Student: The site on this target, a STAS/SEC14 domain-containing protein from Cytophagales, features a tryptophan on a helix. How does our 91-residue minibinder meet it?

The target is: MQVPSPDLFSLSYEAELSLVVGRWLQDSEDSDLYPAYRQLLAEAKAHDNCRFWLLDMRQRSWHSVAFAQWFSGLLANQVVREVGAPVFVAYLASEAHRADIESVATEATLRQAAEVEFYPYFFSDEPAARDWLHYYQTHPDQKPSIRQTSEKQRG

The starting binder is: SELEELQKIDKMYEKNPDKGIKLLKKFMKKALSESSNYTPRELKFMAAFLEFQIDDLKDYFKVPDEKLEDLMEIAEKLKKAAEEKKKKEKN

Co-folded model of the target and the binder:
Amino acid sequence: MQVPSPDLFSLSYEAELSLVVGRWLQDSEDSDLYPAYRQLLAEAKAHDNCRFWLLDMRQRSWHSVAFAQWFSGLLANQVVREVGAPVFVAYLASEAHRADIESVATEATLRQAAEVEFYPYFFSDEPAARDWLHYYQTHPDQKPSIRQTSEKQRG
Amino acid sequence: SELEELQKIDKMYEKNPDKGIKLLKKFMKKALSESSNYTPRELKFMAAFLEFQIDDLKDYFKVPDEKLEDLMEIAEKLKKAAEEKKKKEKN
Repeated sequence: MQVPSPDLFSLSYEAELSLVVGRWLQDSEDSDLYPAYRQLLAEAKAHDNCRFWLLDMRQRSWHSVAFAQWFSGLLANQVVREVGAPVFVAYLASEAHRADIESVATEATLRQAAEVEFYPYFFSDEPAARDWLHYYQTHPDQKPSIRQTSEKQRG
Repeated sequence: SELEELQKIDKMYEKNPDKGIKLLKKFMKKALSESSNYTPRELKFMAAFLEFQIDDLKDYFKVPDEKLEDLMEIAEKLKKAAEEKKKKEKN
């Protein structure tokens, strides 16, 4: 199994915040996403099955509809199976990629992920993403809205 | 839809891995048979996706290698299709 180079993908655990942090440091091919994802799972499992992830994808291009359909179809189930529920993933993405994100993060796909308590939310602002993760760390009985916008999260 | 189909396949792994593998094989064979509809990049992605599913089946669900041979062959055929299609785009 390939492991992405450290120049491509940075991975760490912030123990004081109980947070797995992954950052793409440059653009890469779609096929590189799966090795990085395997590393994320391994890191989360090494830290008490951490269920709170910050993923910085601002340096990456967002990819085709085929990728999104296949990736989202299995990702939520695989993550929850390995680290438990609920899982919260804050994706940092550039505003330039919002249309691409919205084309794959439809209400239907988010409802299906929520059925297994997998909550992928998108932010353009890292402090907002971190506040969102902290909120659910401290309110374990609360669940995010199925519809997702950064405005709703703040309001 | 493909999303709904993949979700049914993944849920089947927990209930009956052999049936889940059969369904995944059928899904991926269909994708391979339609390879002309995909770009070389998309075909590479499909191969990587399948290789990841094979690893999950092997490592998490403990499926023996003998049951995964057909899926591995499909992954190799997807890579070949991507390479062949990339060559045609240069001509």

Tutor: That tryptophan, W70, contacts binder residues including L6, F27 and F49. Binder helix 3 also lies against target Y34 and R38, while binder D10 and D56 form salt bridges with target R81. All structures and binding effects here are computed, and only experiments could confirm them. Each candidate is compared with its parent, the best design so far.

Student: What happens with the binder mutations R41→M + F52→Y?

Tutor: Predicted affinity increases, making this the parent. On helix 3, R41 has no steady partner, whereas methionine rests against target E29 and H63. Y52 keeps the phenylalanine's contacts with target Y34 and R38 and adds Q78. Either mutation could be responsible, and the gain comes despite binder M28 leaving target W70.

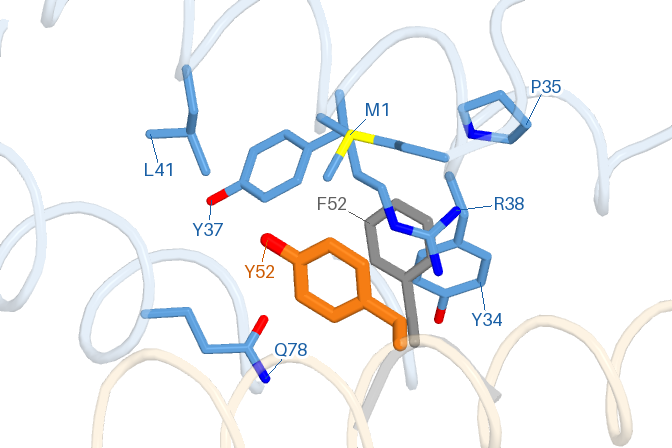
F52→Y near target Y34, R38 and Q78, with the old side chain gray, the new one orange and target residues blue. Here and below, any dashes link polar atoms that lie close in one sampled model; the text goes by what most predictions agree on, which may be fewer bonds.

Student: And E2→F + K11→Y, in helix 1?

Tutor: That scores far below the parent. Binder E2 lies against target W70, and K11 only grazes target N77. The candidate has no reliable predicted placement, so its new contacts are unknown. Trading two charges for rings may disturb this helix.

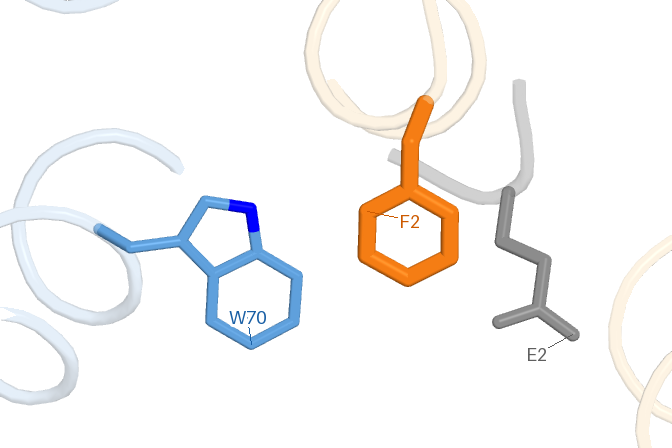
E2→F beside target W70.

Student: How about E14→Q + E51→D?

Tutor: Predicted affinity decreases sharply, and the binding mode becomes uncertain. Binder E14 brushes target R81, and E51 has no steady partner. Removing a negative charge near arginine might hurt, but such sparse contacts hardly explain the drop.

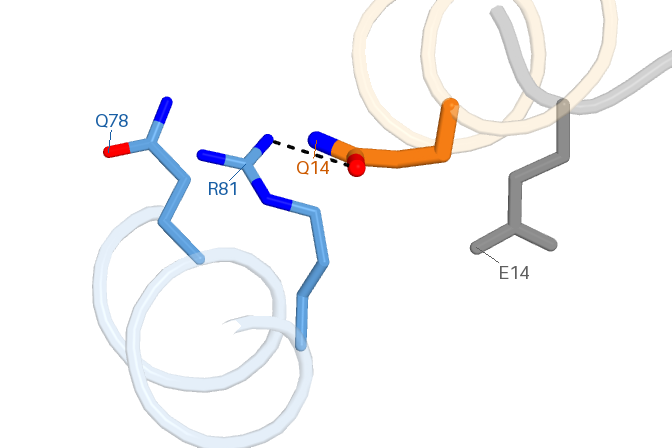
E14→Q near target Q78 and R81.

Student: What does K44→F + A48→I do?

Tutor: It scores far below the parent, with no dependable pose. Phenylalanine cannot keep binder K44's salt bridge to target E29. Binder A48 sits against target S31, where a branched isoleucine may not fit.

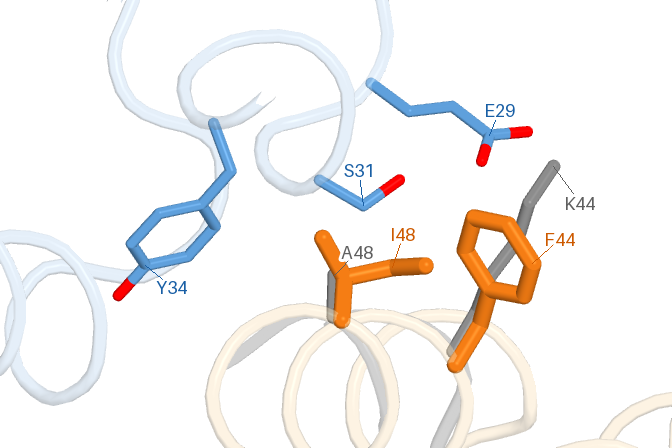
K44→F + A48→I laid onto the parent's pose, near target E29, S31 and Y34.

Student: Where does F27→W + E42→N land?

Tutor: Far below the parent in predicted affinity. Binder F27, on helix 2, touches target W70, and E42 touches target F67. A larger ring could crowd one contact and a shorter side chain miss the other, but the complex is too uncertain to tell.

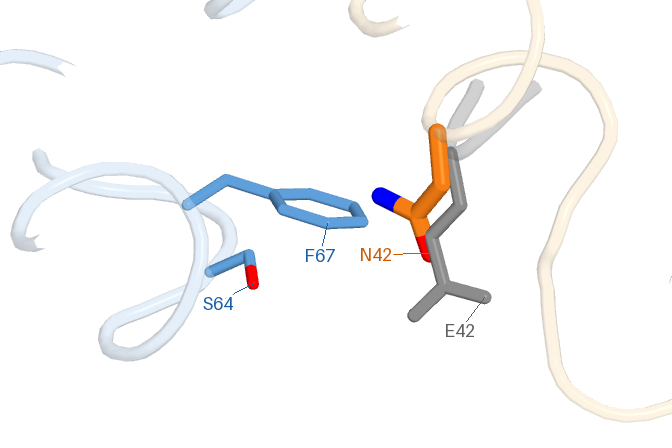
E42→N laid onto the parent's pose, near target S64 and F67.

Student: Back in helix 1, what about L3→F + D10→S?

Tutor: Predicted affinity decreases steeply, leaving the placement unresolved. Binder L3 nestles against target Q69 and G73, while D10 touches target L74 and pairs with R81. Serine gives up that charge, and phenylalanine may be too bulky.

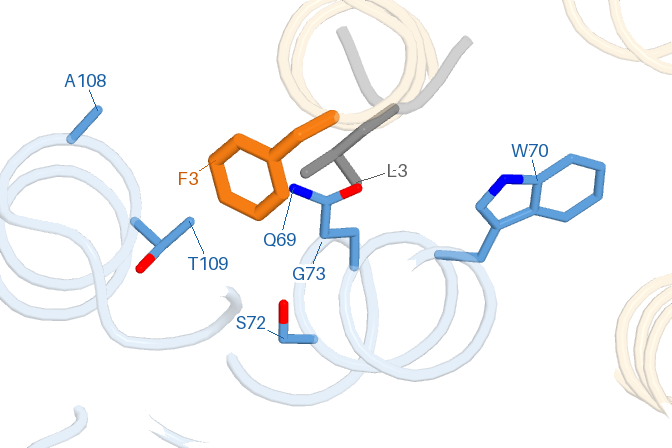
L3→F near target Q69, W70 and G73.

Student: How does M41→Q + F49→M fare?

Tutor: It scores far below the parent and finds no convincing pose. Binder F49 spans target Y34, W70 and L74, a hydrophobic patch that flexible methionine may fill less well than a ring. Glutamine also puts a polar group where binder M41 meets target E29 and H63, so the cause is ambiguous.

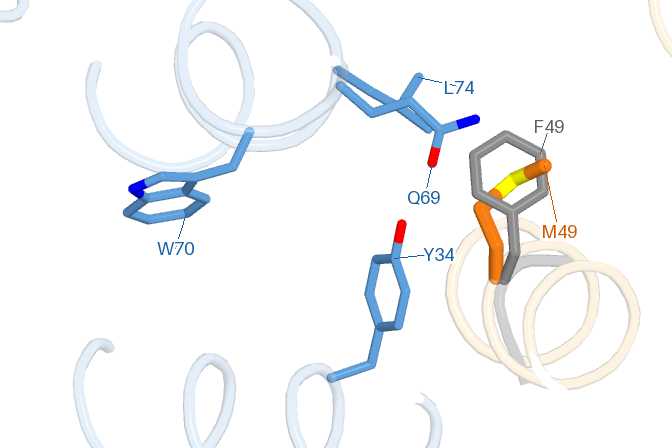
F49→M among target Y34, W70 and L74.

Student: And L3→H + Q7→S?

Tutor: A large decrease in predicted affinity follows, without a trustworthy structure. Binder Q7 hydrogen-bonds to the backbone of target G73 and touches L74, which serine may be too short to reach. Both rings tried in place of L3 accompany losses, though neither comes alone.

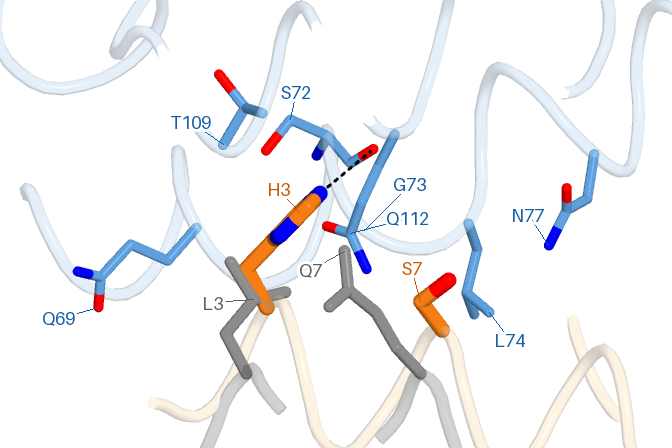
L3→H + Q7→S near target Q69, G73 and L74.

Student: What is the prediction for K44→A + Y52→I?

Tutor: This candidate scores far below the parent, its position undetermined. Alanine removes the salt bridge to target E29. Isoleucine also lacks the flat face that binder Y52 presents to target Y34, R38 and Q78. Both losses could matter.

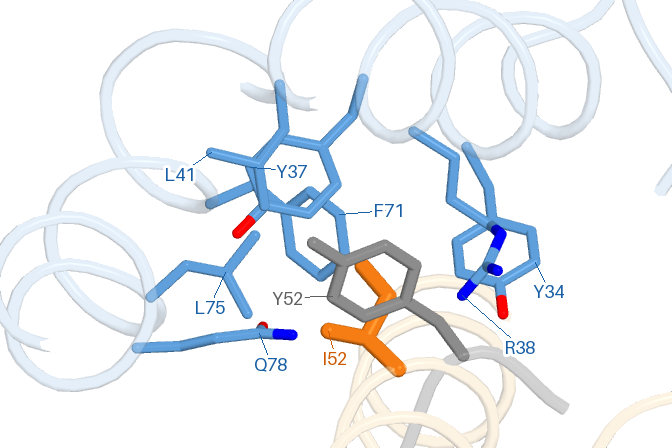
Y52→I near target Y34, R38 and Q78.

Student: What about K11→Q + Y60→D?

Tutor: Predicted affinity decreases greatly, and no clear arrangement emerges. Binder K11 only skims target N77, but Y60 leans on target R81. Aspartate might seem a good partner for arginine, yet it offers little packing surface and could be repelled by target E82.

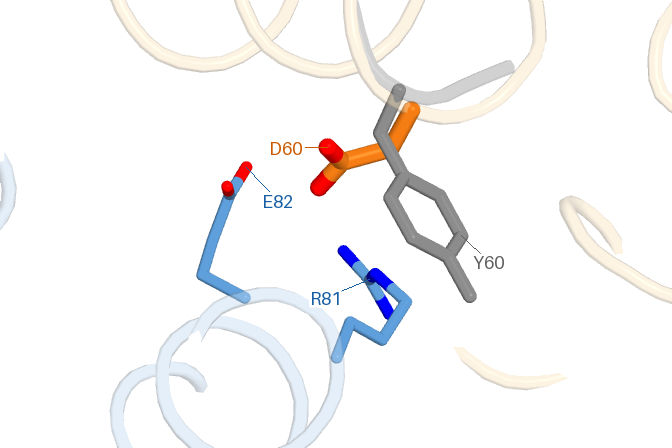
Y60→D laid onto the parent's pose, beside target R81 and E82.

Student: How does E14→D + D56→Y compare?

Tutor: It scores above the parent and takes its place. Where binder E14 only brushes target R81, D14 forms a salt bridge. Binder D56 has its own bridge to R81 but sits near the like charge of target E82. Tyrosine removes that repulsion, lies against Q78 and E82, and hydrogen-bonds to R81. The pair plausibly works together, moving the charge to helix 1 and adding surface on helix 3. Elsewhere, binder Y52 gains target L75, while binder F27 loses target W70.

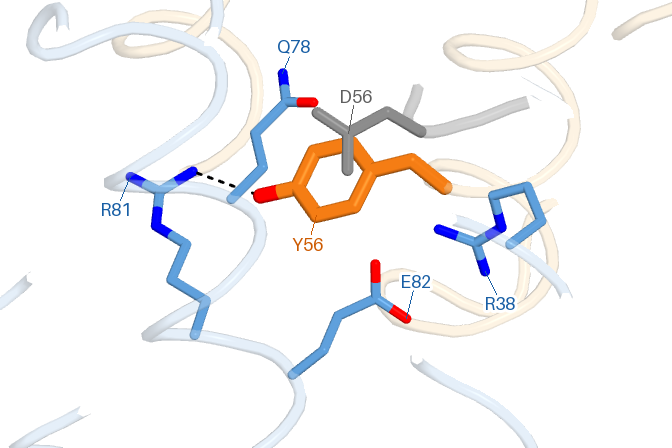
D56→Y near target Q78, R81 and E82.

Student: From that parent, what does Y60→L + N91→Q give?

Tutor: Predicted affinity decreases. Binder Y60 now covers target R81 and E82, whereas leucine reaches only R81. Binder position 91, at the chain's end, has no steady contact either way, so the lost ring is the likelier cause.

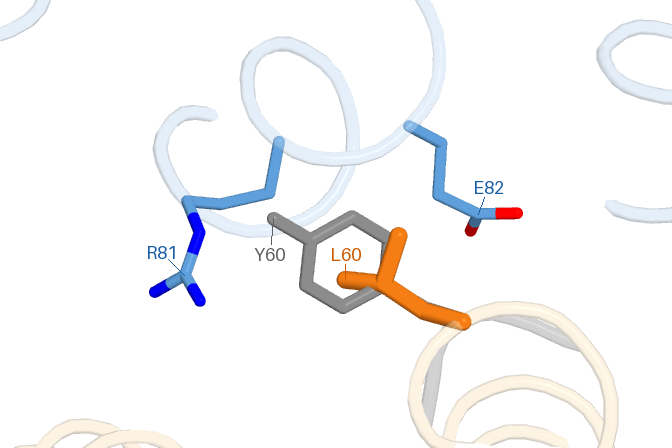
Y60→L beside target R81 and E82.

Student: And D59→K + Y60→R?

Tutor: The pair scores far below the parent, with no credible pose. Binder D59 forms a salt bridge with target R38, although it is also near E82. Lysine reverses that charge, and arginine replaces the ring beside target R81, so repulsion from both target arginines is plausible.

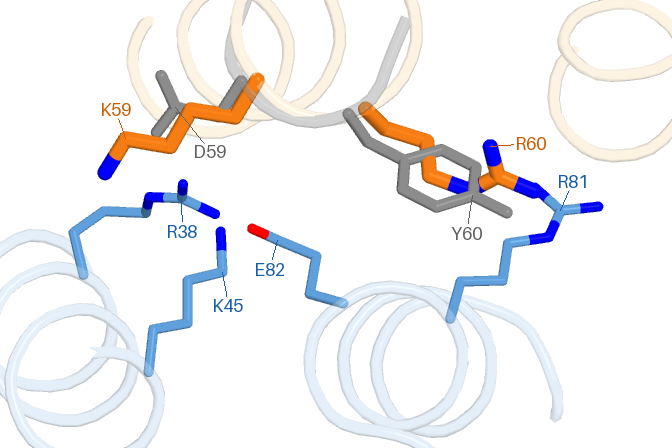
D59→K + Y60→R laid onto the parent's pose, near target R38, K45, R81 and E82.

Student: What comes of F49→N + Y56→T?

Tutor: Predicted affinity decreases heavily, and the docking is uncertain. Binder F49 contacts target Y34, Q69 and L74, while Y56 engages target Q78, R81 and E82. Small polar side chains probably leave both patches poorly covered.

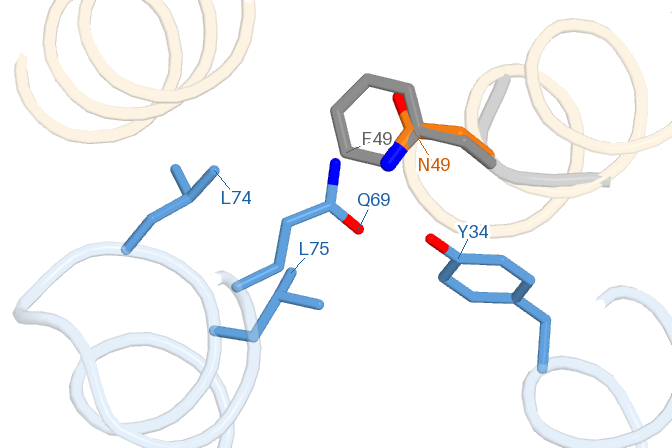
F49→N near target Y34, Q69, L74 and L75.

Student: How about L6→I + K44→H?

Tutor: It scores far below the parent. Isoleucine keeps binder L6's contact with target L74 and adds W70. Histidine, however, loses the salt bridge to target E29 and only grazes S31, while binder F45 loses target A66. Every replacement of K44 accompanies a large loss, suggesting that the bridge matters, although none is isolated.

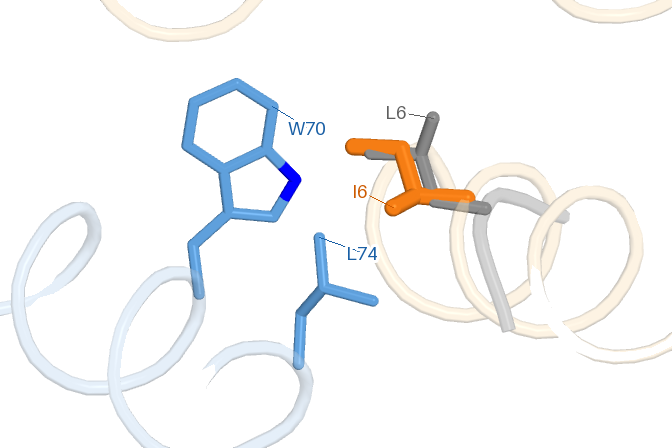
L6→I beside target W70 and L74.

Student: What about Y52→F + K80→E?

Tutor: Predicted affinity increases, and this becomes the parent. Binder position 52 returns to phenylalanine and still touches target Y34, R38 and L75, so the hydroxyl appears dispensable. Binder position 80, on helix 4, has no steady target contact before or after. Binder D55 gains a salt bridge to target R38, and F49 reaches target L75, while binder D10 loses its bridge to target R81. The mutated residues' own contacts don't explain the gain.

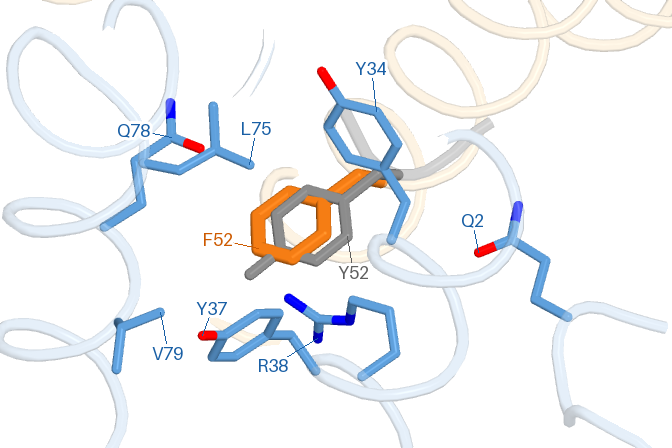
Y52→F near target Y34, R38 and L75.

Student: Which design comes out best overall?

Tutor: That last one, carrying E14→D + R41→M + D56→Y + K80→E. It scores far above the start, with a confidently predicted interface.

Its sequence is: SELEELQKIDKMYDKNPDKGIKLLKKFMKKALSESSNYTPMELKFMAAFLEFQIDYLKDYFKVPDEKLEDLMEIAEKLKEAAEEKKKKEKN

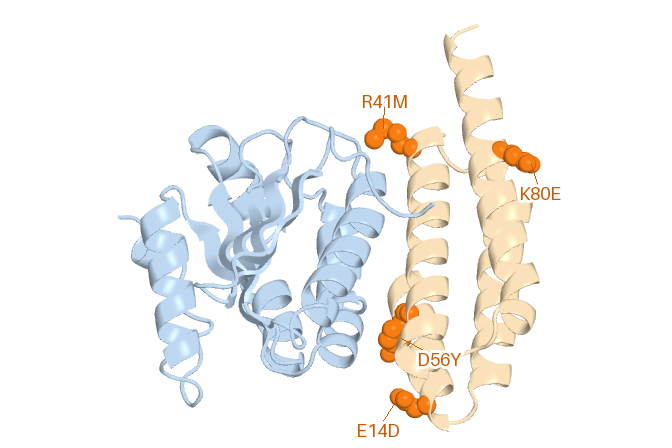
The final complex, with the target pale blue, the binder pale orange and side chains that differ from the start as orange spheres.

Student: So what does this target want from a binder?

Tutor: The predictions favor an aromatic face on helix 3. Binder F45 and F49 cover target Y34 and W70, F52 meets target R38 and L75, and Y56 and Y60 lie along target R81 and E82. Binder A48 stays small against target S31. On helix 1, L3 and L6 meet target W70 and Q7 bonds to the target backbone at G73, while binder D10 and Q53 hydrogen-bond to target Q78.

Around that face, they favor complementary charges: binder K44 for target E29, D14 for R81, D55 for R38, and D59 for R38 and K45. They disfavor replacing the rings at binder positions 49, 52, 56 and 60 with nonaromatic side chains, adding bulk at 3 or 48, removing the lysine at 44, or placing positive charges at 59 and 60. Because the mutations come in pairs, each single-position preference remains an inference.